The target is a phosphopantetheine-binding protein from an unclassified Nocardia, or possibly one domain of it: MTATTTKVASYITSSFARDLVGTELPGDADLHAMGIVNSLGLVRLVSWVGQEFDIPVAELDFTPDQFHTVDRIVEFIRIHTDRRP

The starting binder is an antibody Fv: VH: QVQLLQSGAELVRPGASVTLSCKASGYLFIGHYIHWVKQTPVRGLDWIGAFRAYNNKKASNQKVKGRAILTADKSSSTAYMELRSLTSEDSAVYYCTRFVNYPDERVWGTGTTVTVSS VL: DVLMTQTPLSLPVSLGGQASISCRSSQSVLDDNGDTLLEWYLQKPGQSPKLLIYKASNRASGVPDRFSGSGSGTDFTLKISRVETEDLGVYYCFQGEHSPFTFGGGTKLEIK

The predicted pose of the binder on its target:
């Protein structure tokens, strides 16, 4: 498990599903379908991703399904980040 | 397509300053670092520093000791490097480039030759 | 600073021959995600550098499969099979994990 995957999964469990803290959240689990992240939670999650990974999310055109799983969020991060100098 | 277009050759005197430009197109300019690399025949390629306009993050090689000032103009999608207190050792070709995670979008500028002569 | 030591400095080869270039880093260039941030660039005469290999072994788009990168830890190798005239130029290894980013000293590939 990558450092990015761990950081994203930990934020999701601690912020939206505290009863799952310490439990492995599968990378392909649909957070919306499971009721973990609703529409308001999505706004918080996108904002956190932008701040934590220095991604200008307000300038980007993306769809909510890009944030429905940990794996998709990690892919979004990979696409929109640079190597830190 | 991603492009980095660099300004033309510069002939300058020792002790002066020069500002090099790198105009970006084809991507979200403010979201990515622009890196600057110096090339001489003796030392090859030397990384100078990087600047990211979105949040004004920057890094620089301690070897330039603050003589390289990195900035950008968001409205024109142009990165700048000002080199101060020039000596003959600053004569080089200077490149701007992107070191992004997607290799298909890695582009180097055409280079700007700076000649410092008395 | 991470020192990138490249050998040889000059590499004469016959057309159609094979070339092998070594790059050694003074410390690991593995990032937090398990990726090895070691790259190979080719600079042809009069041109800007161009990416050949990223993450030690992955070919960039459009790079022929006669180019291969390998290595782990601190030892890396670029191999070129069936050298062609368009392969001539200076090859640089590069590490992008530790600031300041650093390049190897270069290897000039030339026809003997």
């Amino acid at each position: 498990m990558t450092a990015t995957t761990t950081k994203v999964a930990s934020y999701i469990t601690s912020s939206f599903a505290r009863d799952l803290v310490g439990t492995e959240l599968p990378g392909d689990a649909d957070l919306h379908a499971m009721g973990i992240v609703n529409s308001l939670g999505l706004v918080r999650l996108v904002s956190w991703v932008g701040q934590e990974f220095d991604i200008p999310v307000a300038e980007l055109d993306f769809t909510p399904d890009q944030f429905h799983t940990v794996d998709r969020i990690v892919e979004f991060i990979r696409i929109h980040t640079d190597r830190r100098p | 397509q991603v492009q980095l277009l660099q300004s033309g050759a510069e002939l300058v005197r020792p002790g002066a300053s020069v500002t090099l430009s790198c105009k970006a197109s084809g991507y979200l300019f403010i979201g990515h670092y622009i890196h600057w690399v110096k090339q001489t025949p003796v030392r090859g390629l030397d990384w100078i520093g990087a600047f990211r306009a979105y949040n004004n993050k920057k890094a620089s090689n301690q070897k330039v000791k603050g003589r390289a000032i990195l900035t950008a103009d968001k409205s024109s999608s142009t990165a700048y490097m000002e080199l101060r207190s020039l000596t003959s050792e600053d004569s080089a070709v200077y490149y701007c480039t992107r070191f992004v995670n997607y290799p298909d979008e890695r582009v180097w500028g055409t280079g700007t030759t700076v000649t410092v002569s008395s | 600073d991470v020192l990138m030591t490249q050998t040889p400095l000059s590499l004469p080869v016959s057309l159609g021959g094979q070339a092998s270039i070594s790059c050694r880093s003074s410390q690991s260039v593995l990032d937090d995600n398990g990726d090895t941030l070691l790259e190979w660039y080719l600079q042809k005469p009069g041109q800007s550098p161009k990416l050949l290999i990223y993450k030690a072994s992955n070919r960039a788009s459009g790079v022929p499969d006669r180019f291969s990168g390998s290595g782990s830890g601190t030892d890396f190798t670029l191999k070129i099979s069936r050298v062609e005239t368009e392969d001539l130029g200076v090859y640089y290894c590069f590490q992008g994990e530790h600031s300041p980013f650093t390049f190897g000293g270069g290897t000039k590939l030339e026809i003997k």

Binder residues carry H: or L: for the heavy or light chain and are numbered sequentially along each; target residues have no prefix. All structures and binding effects here are computed, not measured.

The site spans the target's N-terminus, the stretch from D54 to E59, and a helix leading into the tail D82, R83, R84 and P85. CDR-L1 meets the N-terminus, CDR-H2 faces D54 and P56, and CDR-H3 lies against R78 and I79. Both chains surround the tail.

## Variant 1: H:Y54T

Per the model, H:Y54T probably impairs recognition of the target, and the starting design is retained. The CDR-H2 tyrosine rests against P56, which a short threonine may cover poorly. The variant cannot be placed reliably on the target, so its contacts are unknown.

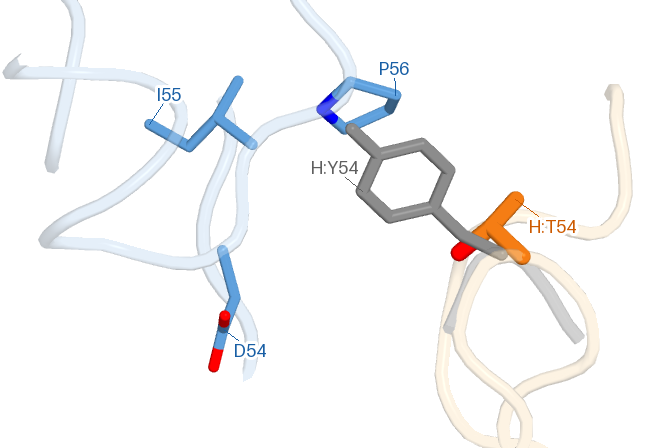
H:Y54T overlaid on the earlier design's pose near D54, I55 and P56, with the old side chain gray, the new one orange and target residues blue. The close-ups each come from a single predicted structure, whose polar contacts are dashed; some don't hold up in repeat predictions, and the text doesn't count them.

## Variant 2: H:Y33S/L:L37H

It seems from the prediction that the H:Y33S/L:L37H variant binds less strongly than the starting design, so neither mutation is kept. In CDR-H1, H:Y33 lies against D82 and P85 and hydrogen-bonds to D82 through its backbone; in CDR-L1, L:L37 touches R83. Both replacements remove nonpolar surface, but with no dependable model of the complex and no separate tests, neither can be singled out.

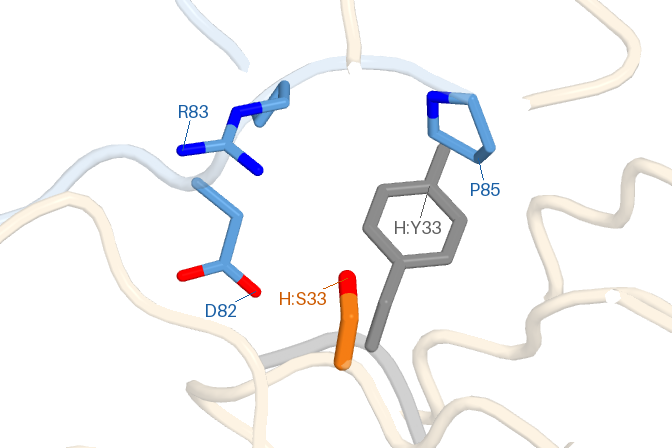
H:Y33S overlaid on the earlier design's pose near D82, R83 and P85.

## Variant 3: H:R106F

With H:R106F, the binder is predicted to bind far more readily, and this becomes the best design so far. The CDR-H3 arginine holds a positive charge close to R83, whereas phenylalanine is neutral and only grazes it. Relief of repulsion is the likely explanation. Elsewhere, H:H32 gains contact with H80 and H:Y54 with D54, while hydrogen bonds from H:N101 to the T81 side chain and from L:N33 to the A3 backbone disappear.

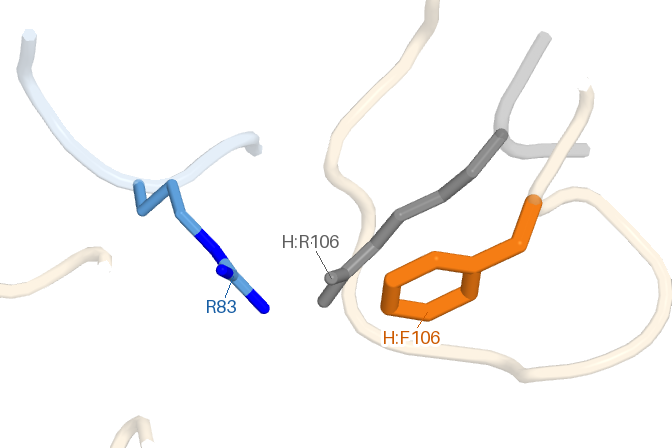
H:R106F beside target R83.

## Variant 4: H:N55R

H:N55R probably leaves the modelled binder binding more tightly, and it is carried forward. The CDR-H2 asparagine hydrogen-bonds to D54; arginine forms a salt bridge there and also hydrogen-bonds to Q51. Its charge and reach appear to outweigh the loss of the hydrogen bond from H:R52 to the D54 backbone.

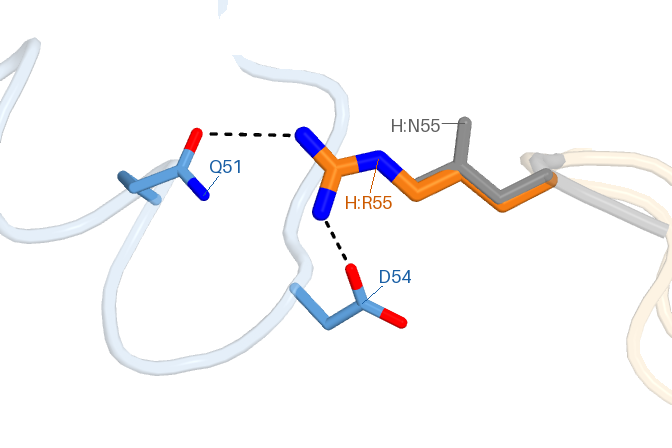
H:N55R with target Q51 and D54.

## Variant 5: H:Y54F

Per the model, H:Y54F probably leaves recognition intact, and the best design so far is unchanged. Either ring lies across D54, I55 and P56, suggesting that the tyrosine hydroxyl contributes little.

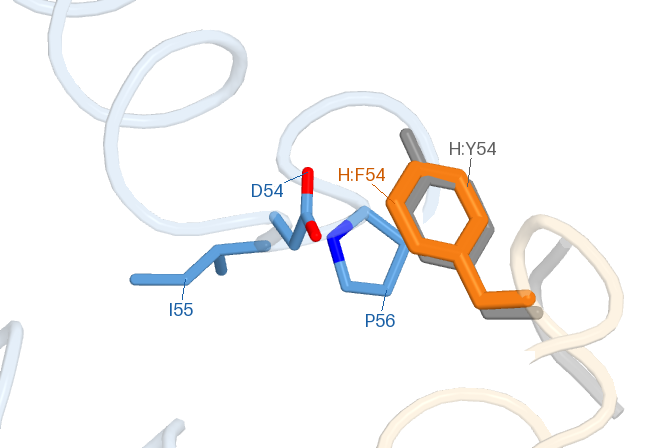
H:Y54F with target D54, I55 and P56.

## Variant 6: H:R55K

The H:R55K variant seems, by computation, to bind about as strongly as the best design so far, and arginine stays. Lysine preserves the salt bridge to D54 but gives up the hydrogen bond to Q51; a salt bridge between L:D35 and R78 also goes. A positive charge near D54 thus appears to be the main requirement here.

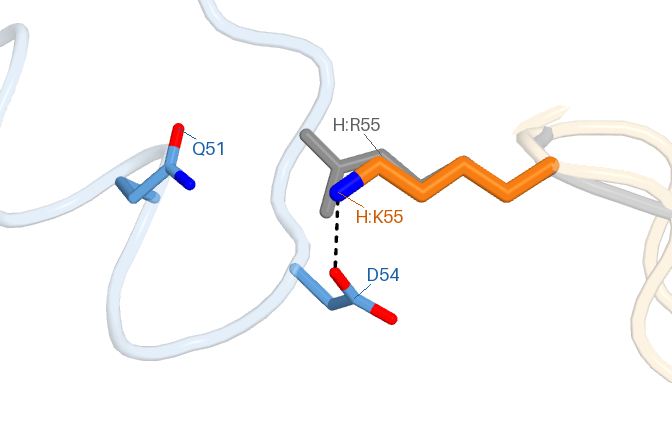
H:R55K with target Q51 and D54.

## Variant 7: H:H32F

Given H:H32F, the binder is expected to bind more readily, and the mutation is adopted. This CDR-H1 histidine touches H80 and D82 and hydrogen-bonds to the latter. Phenylalanine forgoes that bond but spreads across H80, T81 and D82, so broader packing may be worth more here. H:Y102 also gains a hydrogen bond to R78, while L:D35 loses its salt bridge to R78 and L:L37 its contact with R83.

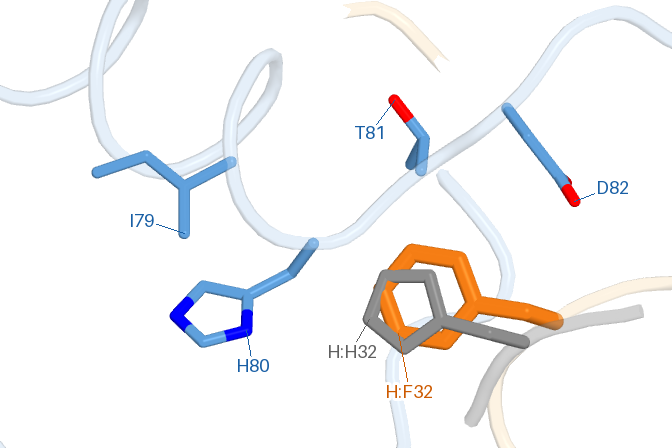
H:H32F with target I79, H80, T81 and D82.

## Variant 8: L:N33D

L:N33D probably leaves predicted binding just as tight, and it is not taken up. In CDR-L1, both residues touch T2 and hydrogen-bond to the backbone of A3 and T4 and to the T4 side chain. Their similar shape and shared ability to accept hydrogen bonds may make them interchangeable. L:L37 regains R83 and L:S99 meets P85, while H:Y102 loses its hydrogen bond to R78.

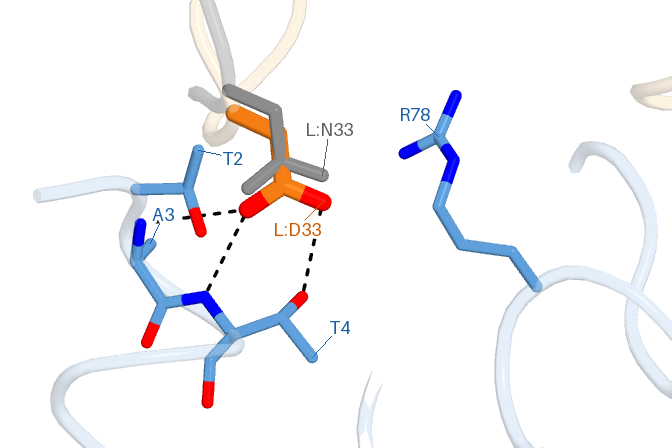
L:N33D with target T2, A3, T4 and R78.

## Variant 9: H:G31V

Per the model, H:G31V probably impairs recognition, so glycine remains. Valine turns a glancing contact with P56 and H80 into a fuller one, and the H:V100 backbone gains a hydrogen bond to R83. However, H:L28 loses E59 and L60, and H:R52 no longer leans against D54. A branched side chain may displace CDR-H1, costing its neighbors more than it adds.

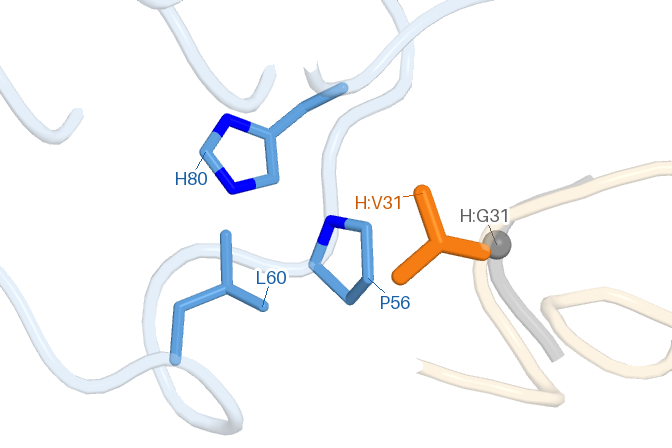
H:G31V with target P56, L60 and H80.

## Variant 10: H:Y54W

In the prediction, the H:Y54W variant seems to bind about as strongly as the best design so far, which keeps tyrosine. Tryptophan covers the same D54, I55 and P56. Taken with the threonine and phenylalanine results, this suggests that the patch favors an aromatic ring but tolerates different sizes.

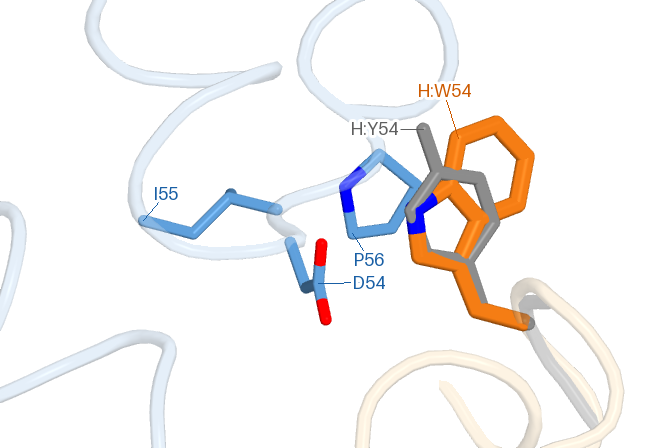
H:Y54W with target D54, I55 and P56.

## Variant 11: H:R52Y

Carrying H:R52Y, the binder is predicted to bind less readily, and the mutation is dropped. Tyrosine at this CDR-H2 position still touches D54, but trades arginine's salt bridge for hydrogen bonds to the D54 backbone and to R84. H:I30 loses P56 and H:A50 loses P85. These losses and the missing charge apparently outweigh gains elsewhere, including a salt bridge from H:K57 to D54.

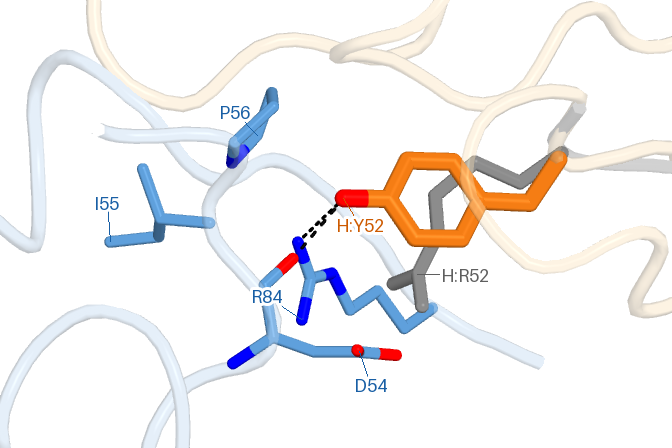
H:R52Y with target D54, I55, P56 and R84.

## Variant 12: H:Y33W

H:Y33W probably leaves the modelled binder binding just as tightly, and tyrosine is retained. Both rings rest against D82 and P85, and the hydrogen bond from the binder's backbone to D82 persists. The larger ring finds no new partner.

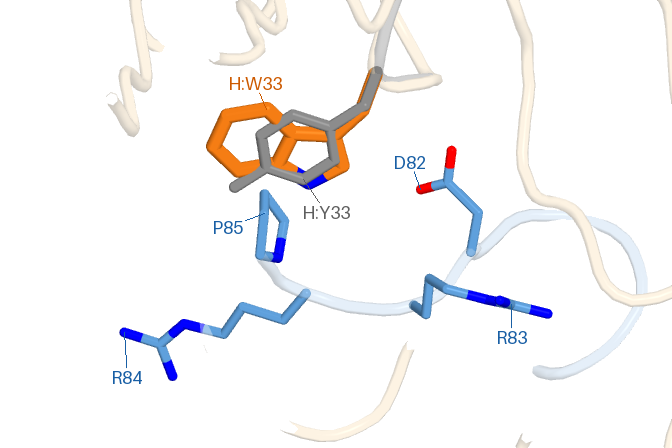
H:Y33W with target D82, R83, R84 and P85.

## Variant 13: H:Y54F/H:Y102I

Per the model, H:Y54F/H:Y102I probably enhances recognition, and both mutations are carried forward. H:F54 keeps the contacts with D54, I55 and P56. In CDR-H3, isoleucine retains only I79, giving up tyrosine's packing against R78 and its hydrogen bonds to E75 and R78. L:L37 picks up R83 and L:S99 picks up P85, while H:F99 eases off R83.

H:Y54F alone is neutral in an earlier background, which points toward H:Y102I, but that mutation is not tested separately. The contacts do not readily explain the gain.

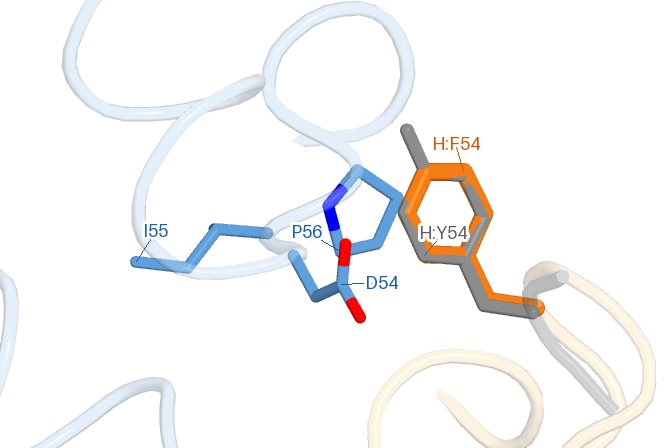
H:Y54F from the paired variant, with target D54, I55 and P56.

## Variant 14: H:F99Y/L:S99V

The H:F99Y/L:S99V variant seems, as modelled, to bind far less strongly than the best design so far, and it is discarded. In CDR-H3, tyrosine presses against R83, where phenylalanine only brushes D82 and R83. In CDR-L3, valine touches P85 as serine does, but nearby L:F101 loses R83. Added bulk may disturb the fit around the tail, though these modest shifts hardly explain so large a drop, and neither mutation is isolated.

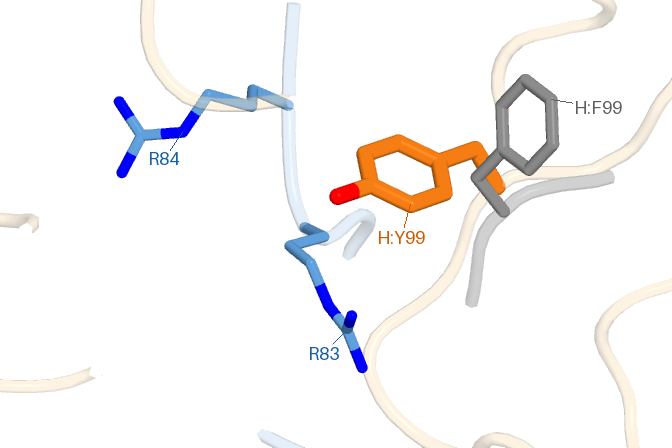
H:F99Y with target R83 and R84.

## Variant 15: H:F106D

With H:F106D, the binder is expected to bind less readily, so phenylalanine stays. The ring by now sits against R83, whereas aspartate makes no lasting target contact despite its complementary charge. H:F99 gains contact with R83, and H:N101 exchanges some of its hold on R78 for a hydrogen bond to T81. Since phenylalanine outperforms both charged residues tried here, it probably supplies useful packing as well as avoiding repulsion.

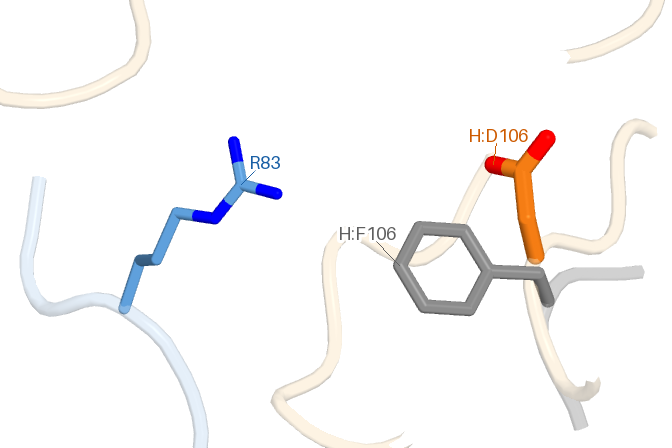
H:F106D beside target R83.

## What the predictions favor

The best design overall carries H:H32F/H:Y54F/H:N55R/H:Y102I/H:R106F. Its interface is modelled with confidence, and it is predicted to bind far better than the starting design.

Its sequence is: VH: QVQLLQSGAELVRPGASVTLSCKASGYLFIGFYIHWVKQTPVRGLDWIGAFRAFRNKKASNQKVKGRAILTADKSSSTAYMELRSLTSEDSAVYYCTRFVNIPDEFVWGTGTTVTVSS VL: DVLMTQTPLSLPVSLGGQASISCRSSQSVLDDNGDTLLEWYLQKPGQSPKLLIYKASNRASGVPDRFSGSGSGTDFTLKISRVETEDLGVYYCFQGEHSPFTFGGGTKLEIK

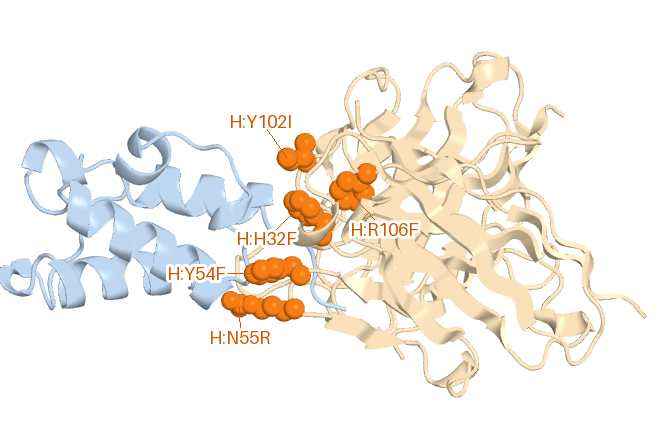
The final complex, with the target pale blue, the binder pale orange and side chains that differ from the start as orange spheres.

Around the target's tail, the predictions favor a largely nonpolar cradle: phenylalanine at H:32 along H80 to D82, tyrosine or tryptophan at H:33 against D82 and P85, and phenylalanine at H:106 beside R83, whose charge L:E39 already pairs with. Near D54, they favor arginine at H:52, arginine or lysine at H:55, and an aromatic ring at H:54 over P56. Isoleucine at H:102 is compatible with I79, and either asparagine or aspartate at L:33 serves the N-terminus.

They disfavor arginine or aspartate at H:106, threonine at H:54, tyrosine at H:52 and valine in place of H:G31, as well as the pairs H:Y33S/L:L37H and, especially, H:F99Y/L:S99V.